# Reading a minibinder interface on Alba, one side chain at a time

The target is Alba, a DNA/RNA-binding protein from TACK group archaea: MEESALIIVSTKKPVMNYVTACVTAFNSGHRKLLLRARGRSISSAVDVVNLLKSGFLSGLKVERVGVGSEDVDGGNDPVSFIEIEISRP

The starting design is a 91-residue minibinder: MKKPVKVLFVYDEKTEYLSVYIESEDPEELGELIKKNIDKIKELKVSEEGVEVVLKGPKLFYEVYVVMYRSTLEANGYEIVELKEKIIKKQ

In silico complex, binder last:
């Protein structure tokens, strides 16, 4: 499997739940994961990556980081987002 | 056809050590699998009955370690026929 699996990080669940999801995805055979988060969830996505590197997967590579903004349906205020692509060697 | 293992997790809240005991019919093969797939190990001992792994981490990491060991074993041809957990509480 060479394609990135998408993981949407939000504040609905604790950060450690997303860390677990990443470990499970890598162990099921995915080599690359794409973490995406909006607004206040952006710091959570960064936290997930940092926790993975420091606690579980020291060889984790951050392939790219993308930032941007998008319009939210029903509102006038754009919402910032981040995309973080990570891989396991 | 899967290889049976029995797993015991013992977490000490005061010292923050996690000990993972895995009974296996082929402990040397299991030990090599763990070394290759699991990071941050403080100690790994192979005996005739199985493998003992020691890690250190905050209680917050405990569930991730359990998932990591479980998913690593299951992805590599092992069947966990018994899983037990013991938490040694602070005073």
């Amino acid at each position: 499997m060479e394609e990135s699996a998408l993981i949407i990080v939000s504040t609905k669940k604790p950060v450690m739940n997303y860390v677990t999801a990443c470990v499970t995805a890598f162990n099921s055979g995915h080599r690359k994961l794409l973490l995406r988060a909006r607004g206040r969830s952006i710091s959570s996505a960064v936290d997930v990556v940092n926790l993975l590197k420091s606690g579980f997967l020291s060889g984790l590579k951050v392939e790219r980081v993308g930032v941007g903004s998008e319009d939210v349906d029903g509102g006038n205020d754009p919402v910032s987002f981040i995309e973080i692509e990570i891989s396991r060697p | 056809m899967k290889k049976p293992v029995k797993v015991l997790f013992v977490y000490d809240e005061k010292t923050e050590y996690l000990s993972v005991y895995i009974e296996s019919e082929d402990p040397e093969e299991l030990g090599e699998l763990i070394k290759k797939n699991i990071d941050k190990i403080k100690e790994l001992k192979v005996s005739e009955e199985g493998v003992e792994v020691v890690l250190k981490g905050p209680k917050l990491f405990y569930e991730v370690y359990v998932v990591m060991y479980r998913s690593t074993l299951e992805a590599n041809g092992y069947e966990i026929v018994e899983l037990k957990e013991k938490i040694i509480k602070k005073q």

The binder's second helix lies against a helical face of Alba that includes Met16, Thr20, Val23, Asn27 and Phe56. A binder loop meets Alba around Ser54 and Ser58. All structures and outcomes here come from computation, and no affinity has been measured. Each variant makes one swap in the parent, the best design so far.

## The second helix and the neighbouring loop

What happens with phenylalanine in place of Tyr65, on the binder's second helix? The variant ranks lower. Tyrosine packs against Alba's Phe56 and hydrogen-bonds to the backbone of Gly55. Phenylalanine has no reliable modelled pose, but since it lacks only the hydroxyl, that group appears to matter.

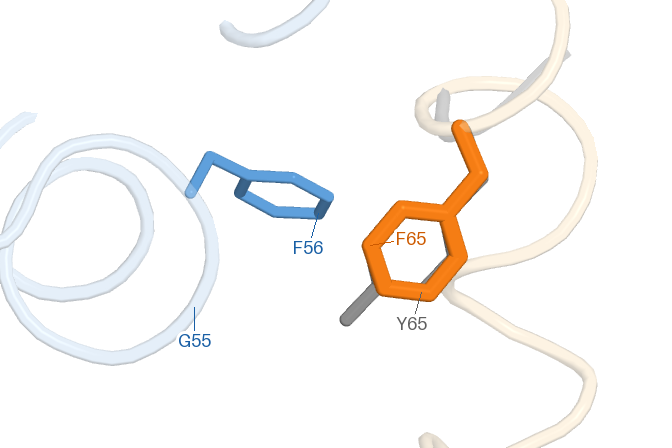
Phenylalanine replaces Tyr65 near Alba's Gly55 and Phe56, with the old side chain gray, the new one orange and target residues blue. The close-ups each come from a single predicted structure, whose polar contacts are dashed; a bond that most other predictions lack is treated as absent in the text.

How does leucine fare in place of Val67, on the same helix? The predicted effect is negative. Valine rests against Alba's Thr20. The longer leucine may fit poorly there, though its placement is too uncertain to tell.

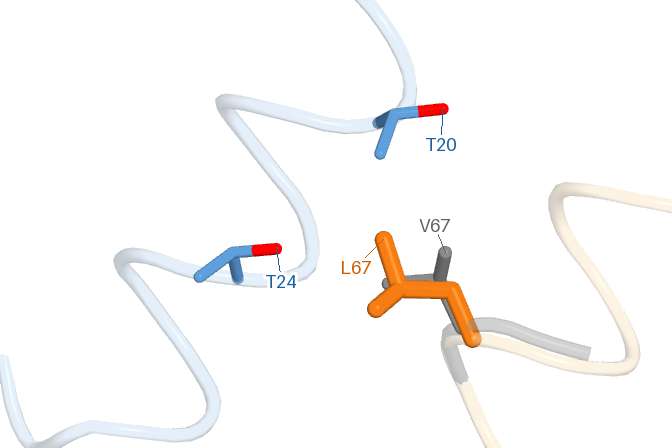
Leucine replaces Val67 near Alba's Thr20 and Thr24.

What about arginine in place of Lys40, in the binder's loop? The ranking hardly moves. Both positively charged side chains hydrogen-bond to the backbone of Alba's Ser54 and touch Gly55. Arginine also packs against Ser54, to no evident benefit.

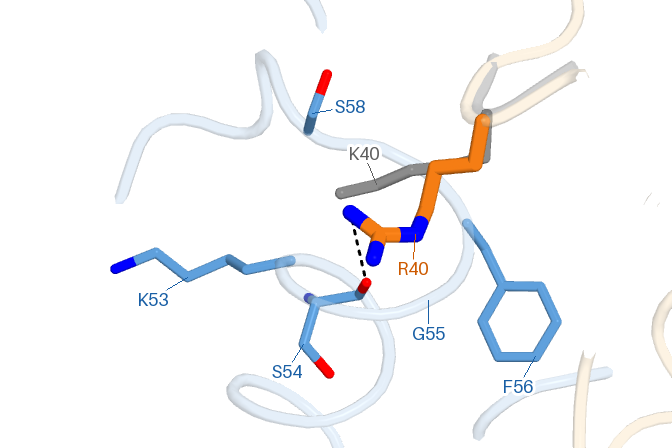
Arginine replaces Lys40 beside Alba's Lys53 through Phe56 and Ser58.

What does phenylalanine do in place of Leu60, on the second helix? The predicted effect is neutral. The ring takes over leucine's contact with Alba's Met16, and the binder's Phe61 picks up Gly55. Extra hydrophobic bulk seems to offer little here.

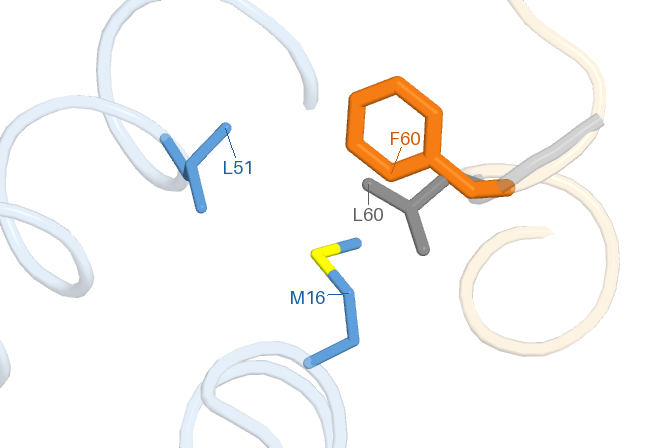
Phenylalanine replaces Leu60 near Alba's Met16 and Leu51.

Back in the loop, what comes of histidine in place of Lys40? It ranks alongside the parent. The hydrogen bond to Alba's Ser54 disappears, while the ring lies against Ser54, Gly55, Phe56 and Ser58. Either the bond is dispensable or broader packing makes up for it.

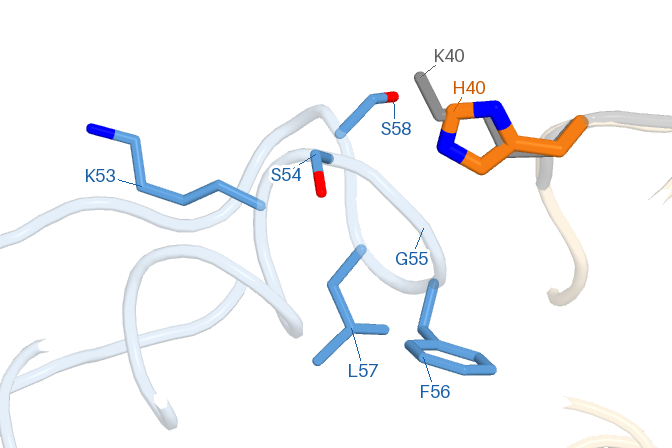
Histidine replaces Lys40 beside Alba's Lys53 through Ser58.

## The patch around Alba's Met16 and Phe56

How does the binder respond to glutamate in place of Leu60? The modelled interface scores much as before. Leucine packs against Alba's Met16, whereas the charged glutamate only grazes it, suggesting that this contact contributes little.

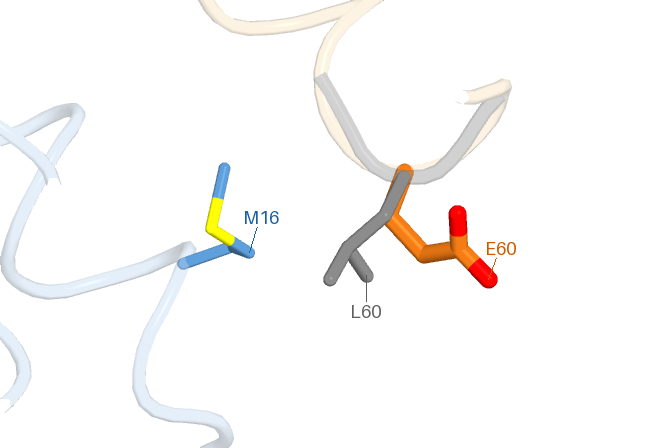
Glutamate replaces Leu60 near Alba's Met16.

And next door, aspartate in place of Phe61? This swap is predicted to destabilize the complex severely. Phenylalanine nestles among Alba's Met16, Leu51 and Phe56. The variant cannot be placed with confidence, but a short, charged side chain would probably leave this oily patch uncovered and be costly to bury.

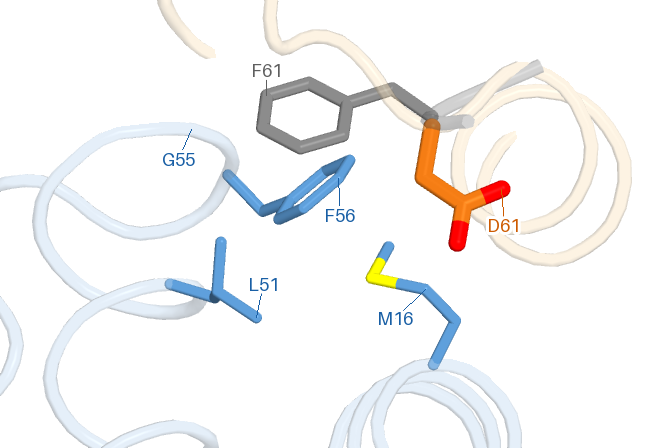
Aspartate replaces Phe61 near Alba's Met16, Leu51, Gly55 and Phe56, with the variant laid onto the parent's pose.

A turn along the helix, what follows from methionine in place of Tyr65? The modelled interface deteriorates, and no dependable pose emerges. Methionine is hydrophobic, but offers neither tyrosine's ring for Alba's Phe56 nor its hydroxyl for Gly55. Hydrophobicity alone seems insufficient.

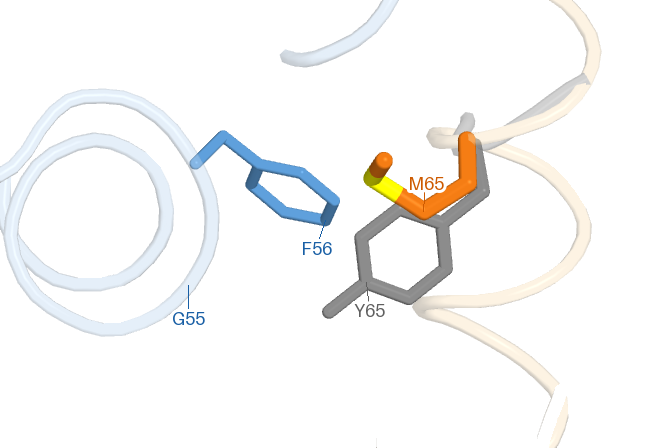
Methionine replaces Tyr65 near Alba's Gly55 and Phe56, overlaid on the parent's pose.

What about threonine in place of the adjacent Val64? The modelled interface improves, and this variant becomes the parent. Valine packs against Alba's Met16, Val19 and Phe56. Threonine keeps Met16 and Phe56, loses Val19, and both packs against and hydrogen-bonds to Thr20. Its valine-like shape, with a hydroxyl replacing a methyl, probably suits this border between oily and polar surface.

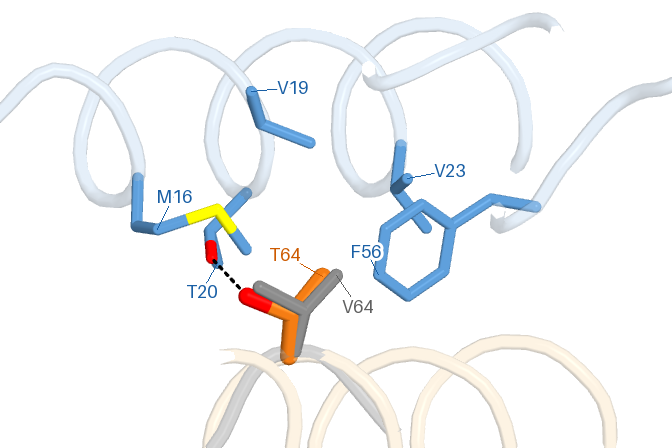
Threonine replaces Val64 among Alba's Met16, Val19, Thr20, Val23 and Phe56.

## A strand, the loop and sites along the helix

What does alanine do in place of the binder's Val53, on its fourth strand? The ranking stays about level. Neither side chain makes a lasting contact with Alba, so the swap has little direct bearing on the interface.

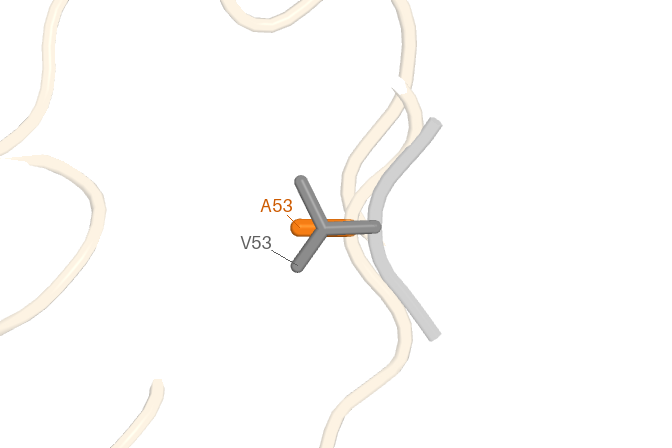
Alanine replaces the binder's Val53, with no target residue close enough to draw.

How does asparagine fare in place of Thr72, late in the second helix? It ranks far lower, without a trustworthy pose. Threonine hydrogen-bonds to Alba's Asn27 in the starting design but only brushes it in this parent, so the contacts do not explain so large a drop.

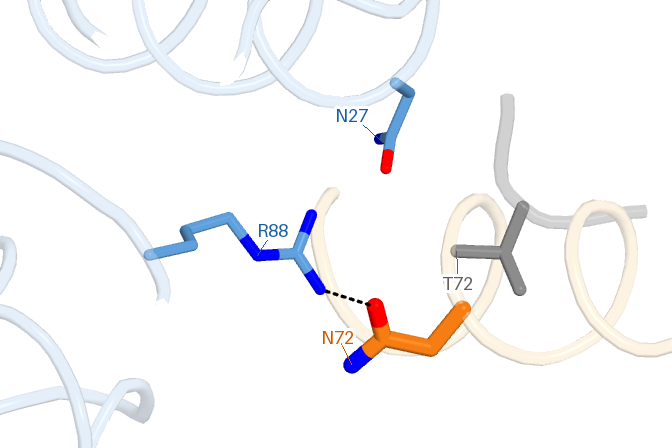
Asparagine replaces Thr72 near Alba's Asn27 and Arg88.

What happens with histidine in place of Asp39, in the binder's loop? The predicted effect is negative. Aspartate hydrogen-bonds to both the backbone and side chain of Alba's Ser58. Histidine spreads across Gly55, Phe56, Leu57 and Ser58 without those bonds. Wider contact apparently cannot replace a well-placed carboxylate.

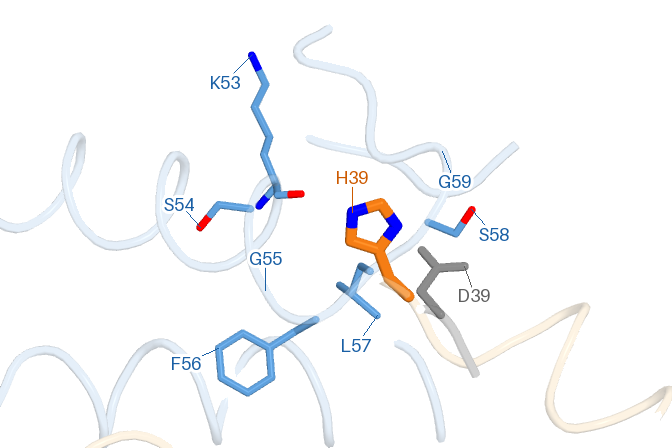
Histidine replaces Asp39 beside Alba's Lys53 through Gly59.

On the helix again, what about isoleucine in place of Leu60? The prediction is essentially unchanged. Isoleucine meets Alba's Met16 as leucine does, adding to the picture of a tolerant position.

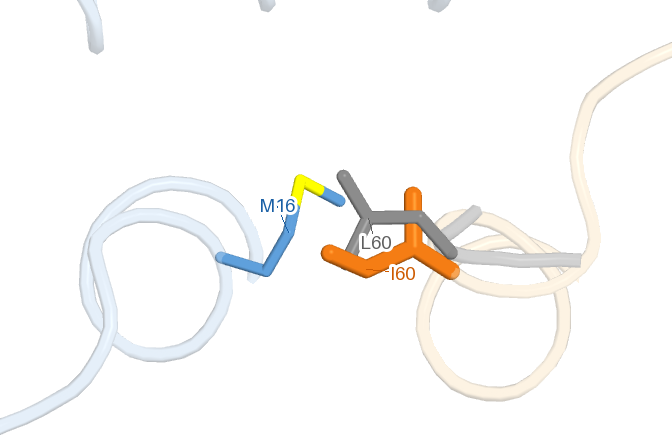
Isoleucine replaces Leu60 near Alba's Met16.

What comes of glutamate in place of the loop's Lys40? The variant ranks lower. Lysine's hydrogen bond and packing with Alba give way to glancing contacts with Ser54, Gly55 and Ser58. Histidine also lacks the bond yet holds its rank, so the likelier causes are looser packing or a negative charge facing backbone carbonyl oxygens.

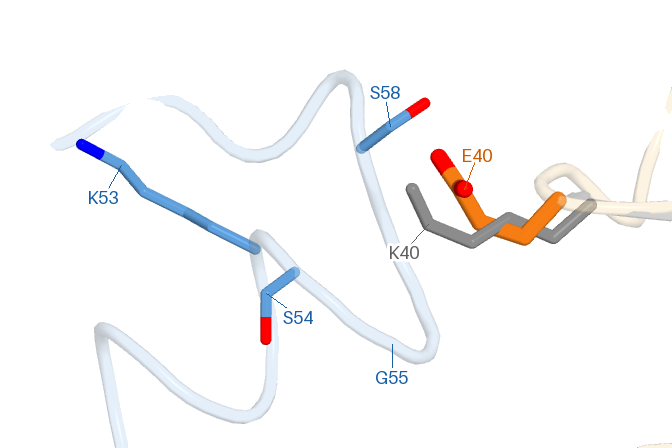
Glutamate replaces Lys40 near Alba's Lys53, Ser54, Gly55 and Ser58.

With Thr64 now in the binder, how does methionine do in place of Tyr65? The modelled interface deteriorates sharply, leaving the pose uncertain. In this parent, tyrosine packs against Alba's Phe56 without a steady bond to Gly55. Together with the phenylalanine result, this suggests that the whole tyrosine side chain matters, beyond that particular bond.

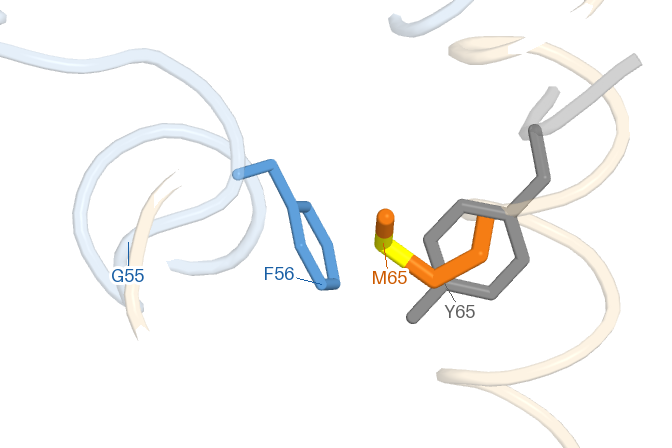
Methionine replaces Tyr65 near Alba's Gly55 and Phe56.

## Around Alba's Asn27

What is the effect of asparagine in place of Met68, on the second helix? It is predicted to stabilize the complex greatly, and the variant becomes the parent. Methionine only packs against Alba's Val23. Asparagine keeps that contact and adds hydrogen bonding to Asn27, through side chain and backbone, while the binder's Asp39 gains contact with Phe56. An amide can both donate and accept hydrogen bonds, which plausibly makes it a good partner for Asn27.

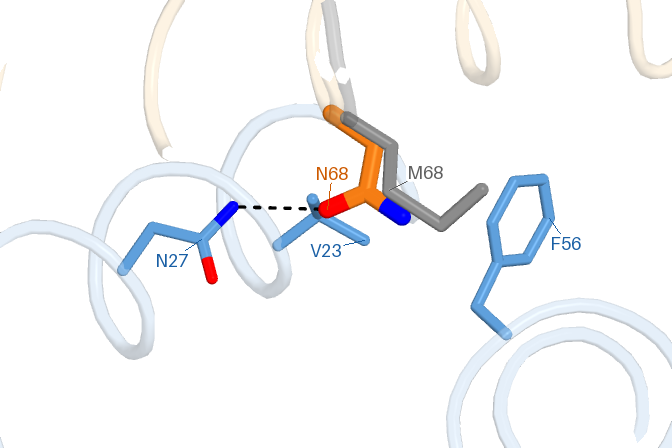
Asparagine replaces Met68 near Alba's Val23, Asn27 and Phe56.

Farther along the helix, what about histidine in place of Ala75? The predicted effect is negligible. Alanine just skims Alba's Asn27, and the larger histidine reaches Ser28. This peripheral contact seems to add little.

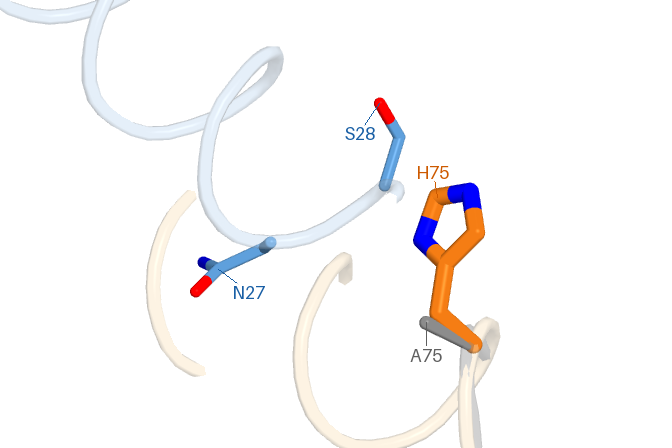
Histidine replaces Ala75 near Alba's Asn27 and Ser28.

And a turn back, threonine in place of Ser71? It ranks about even with the parent, which is retained. Both hydroxyls hydrogen-bond to Alba's Asn27. Threonine adds some packing there, but preserving the bond may be what counts.

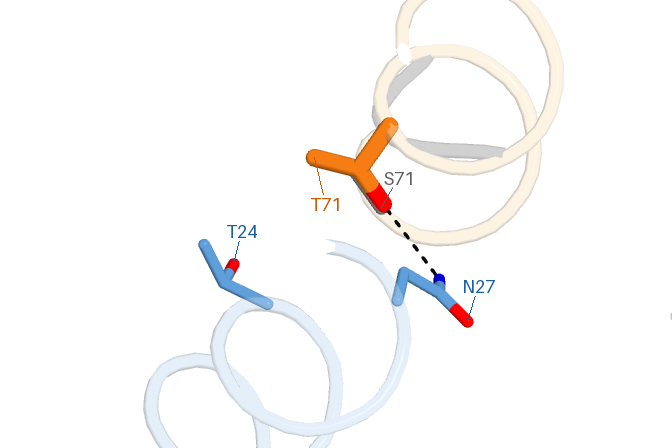
Threonine replaces Ser71 near Alba's Thr24 and Asn27.

## What Alba asks of a binder

The best design carries threonine in place of Val64 and asparagine in place of Met68. It ranks far higher than the start, with a confidently predicted interface.

Its sequence is: MKKPVKVLFVYDEKTEYLSVYIESEDPEELGELIKKNIDKIKELKVSEEGVEVVLKGPKLFYETYVVNYRSTLEANGYEIVELKEKIIKKQ

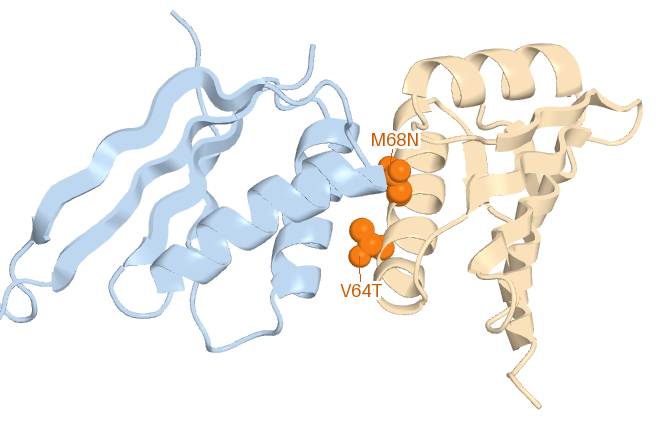
The final complex shows Alba in pale blue and the binder in pale orange, with the changed side chains as orange spheres.

The predictions favor an aromatic centre, with the binder's Phe61 covering Alba's Met16, Leu51 and Phe56, and its Tyr65 against Phe56. Beside these, they favor compact side chains with polar partners: the binder's Thr64 bonds to Alba's Thr20, and its Asn68, Thr72 and a serine or threonine at 71 gather around Alba's Asn27. The binder's Val67 supplies a small hydrophobic contact with Thr20.

At the other edge, the binder's Asp39 holds Alba's Ser58, and the backbone of its Asn37, never varied, bonds to Alba's Arg88. Binder position 40 accepts lysine, arginine or histidine, and positions 53, 60 and 75 tolerate the swaps tried.

The predictions argue against aspartate at binder position 61, phenylalanine or methionine at 65, leucine at 67, asparagine at 72, histidine at 39 and glutamate at 40. Overall, they favor keeping the aromatic packing and adding hydrogen bonds around it, while extra bulk alone brings no gain.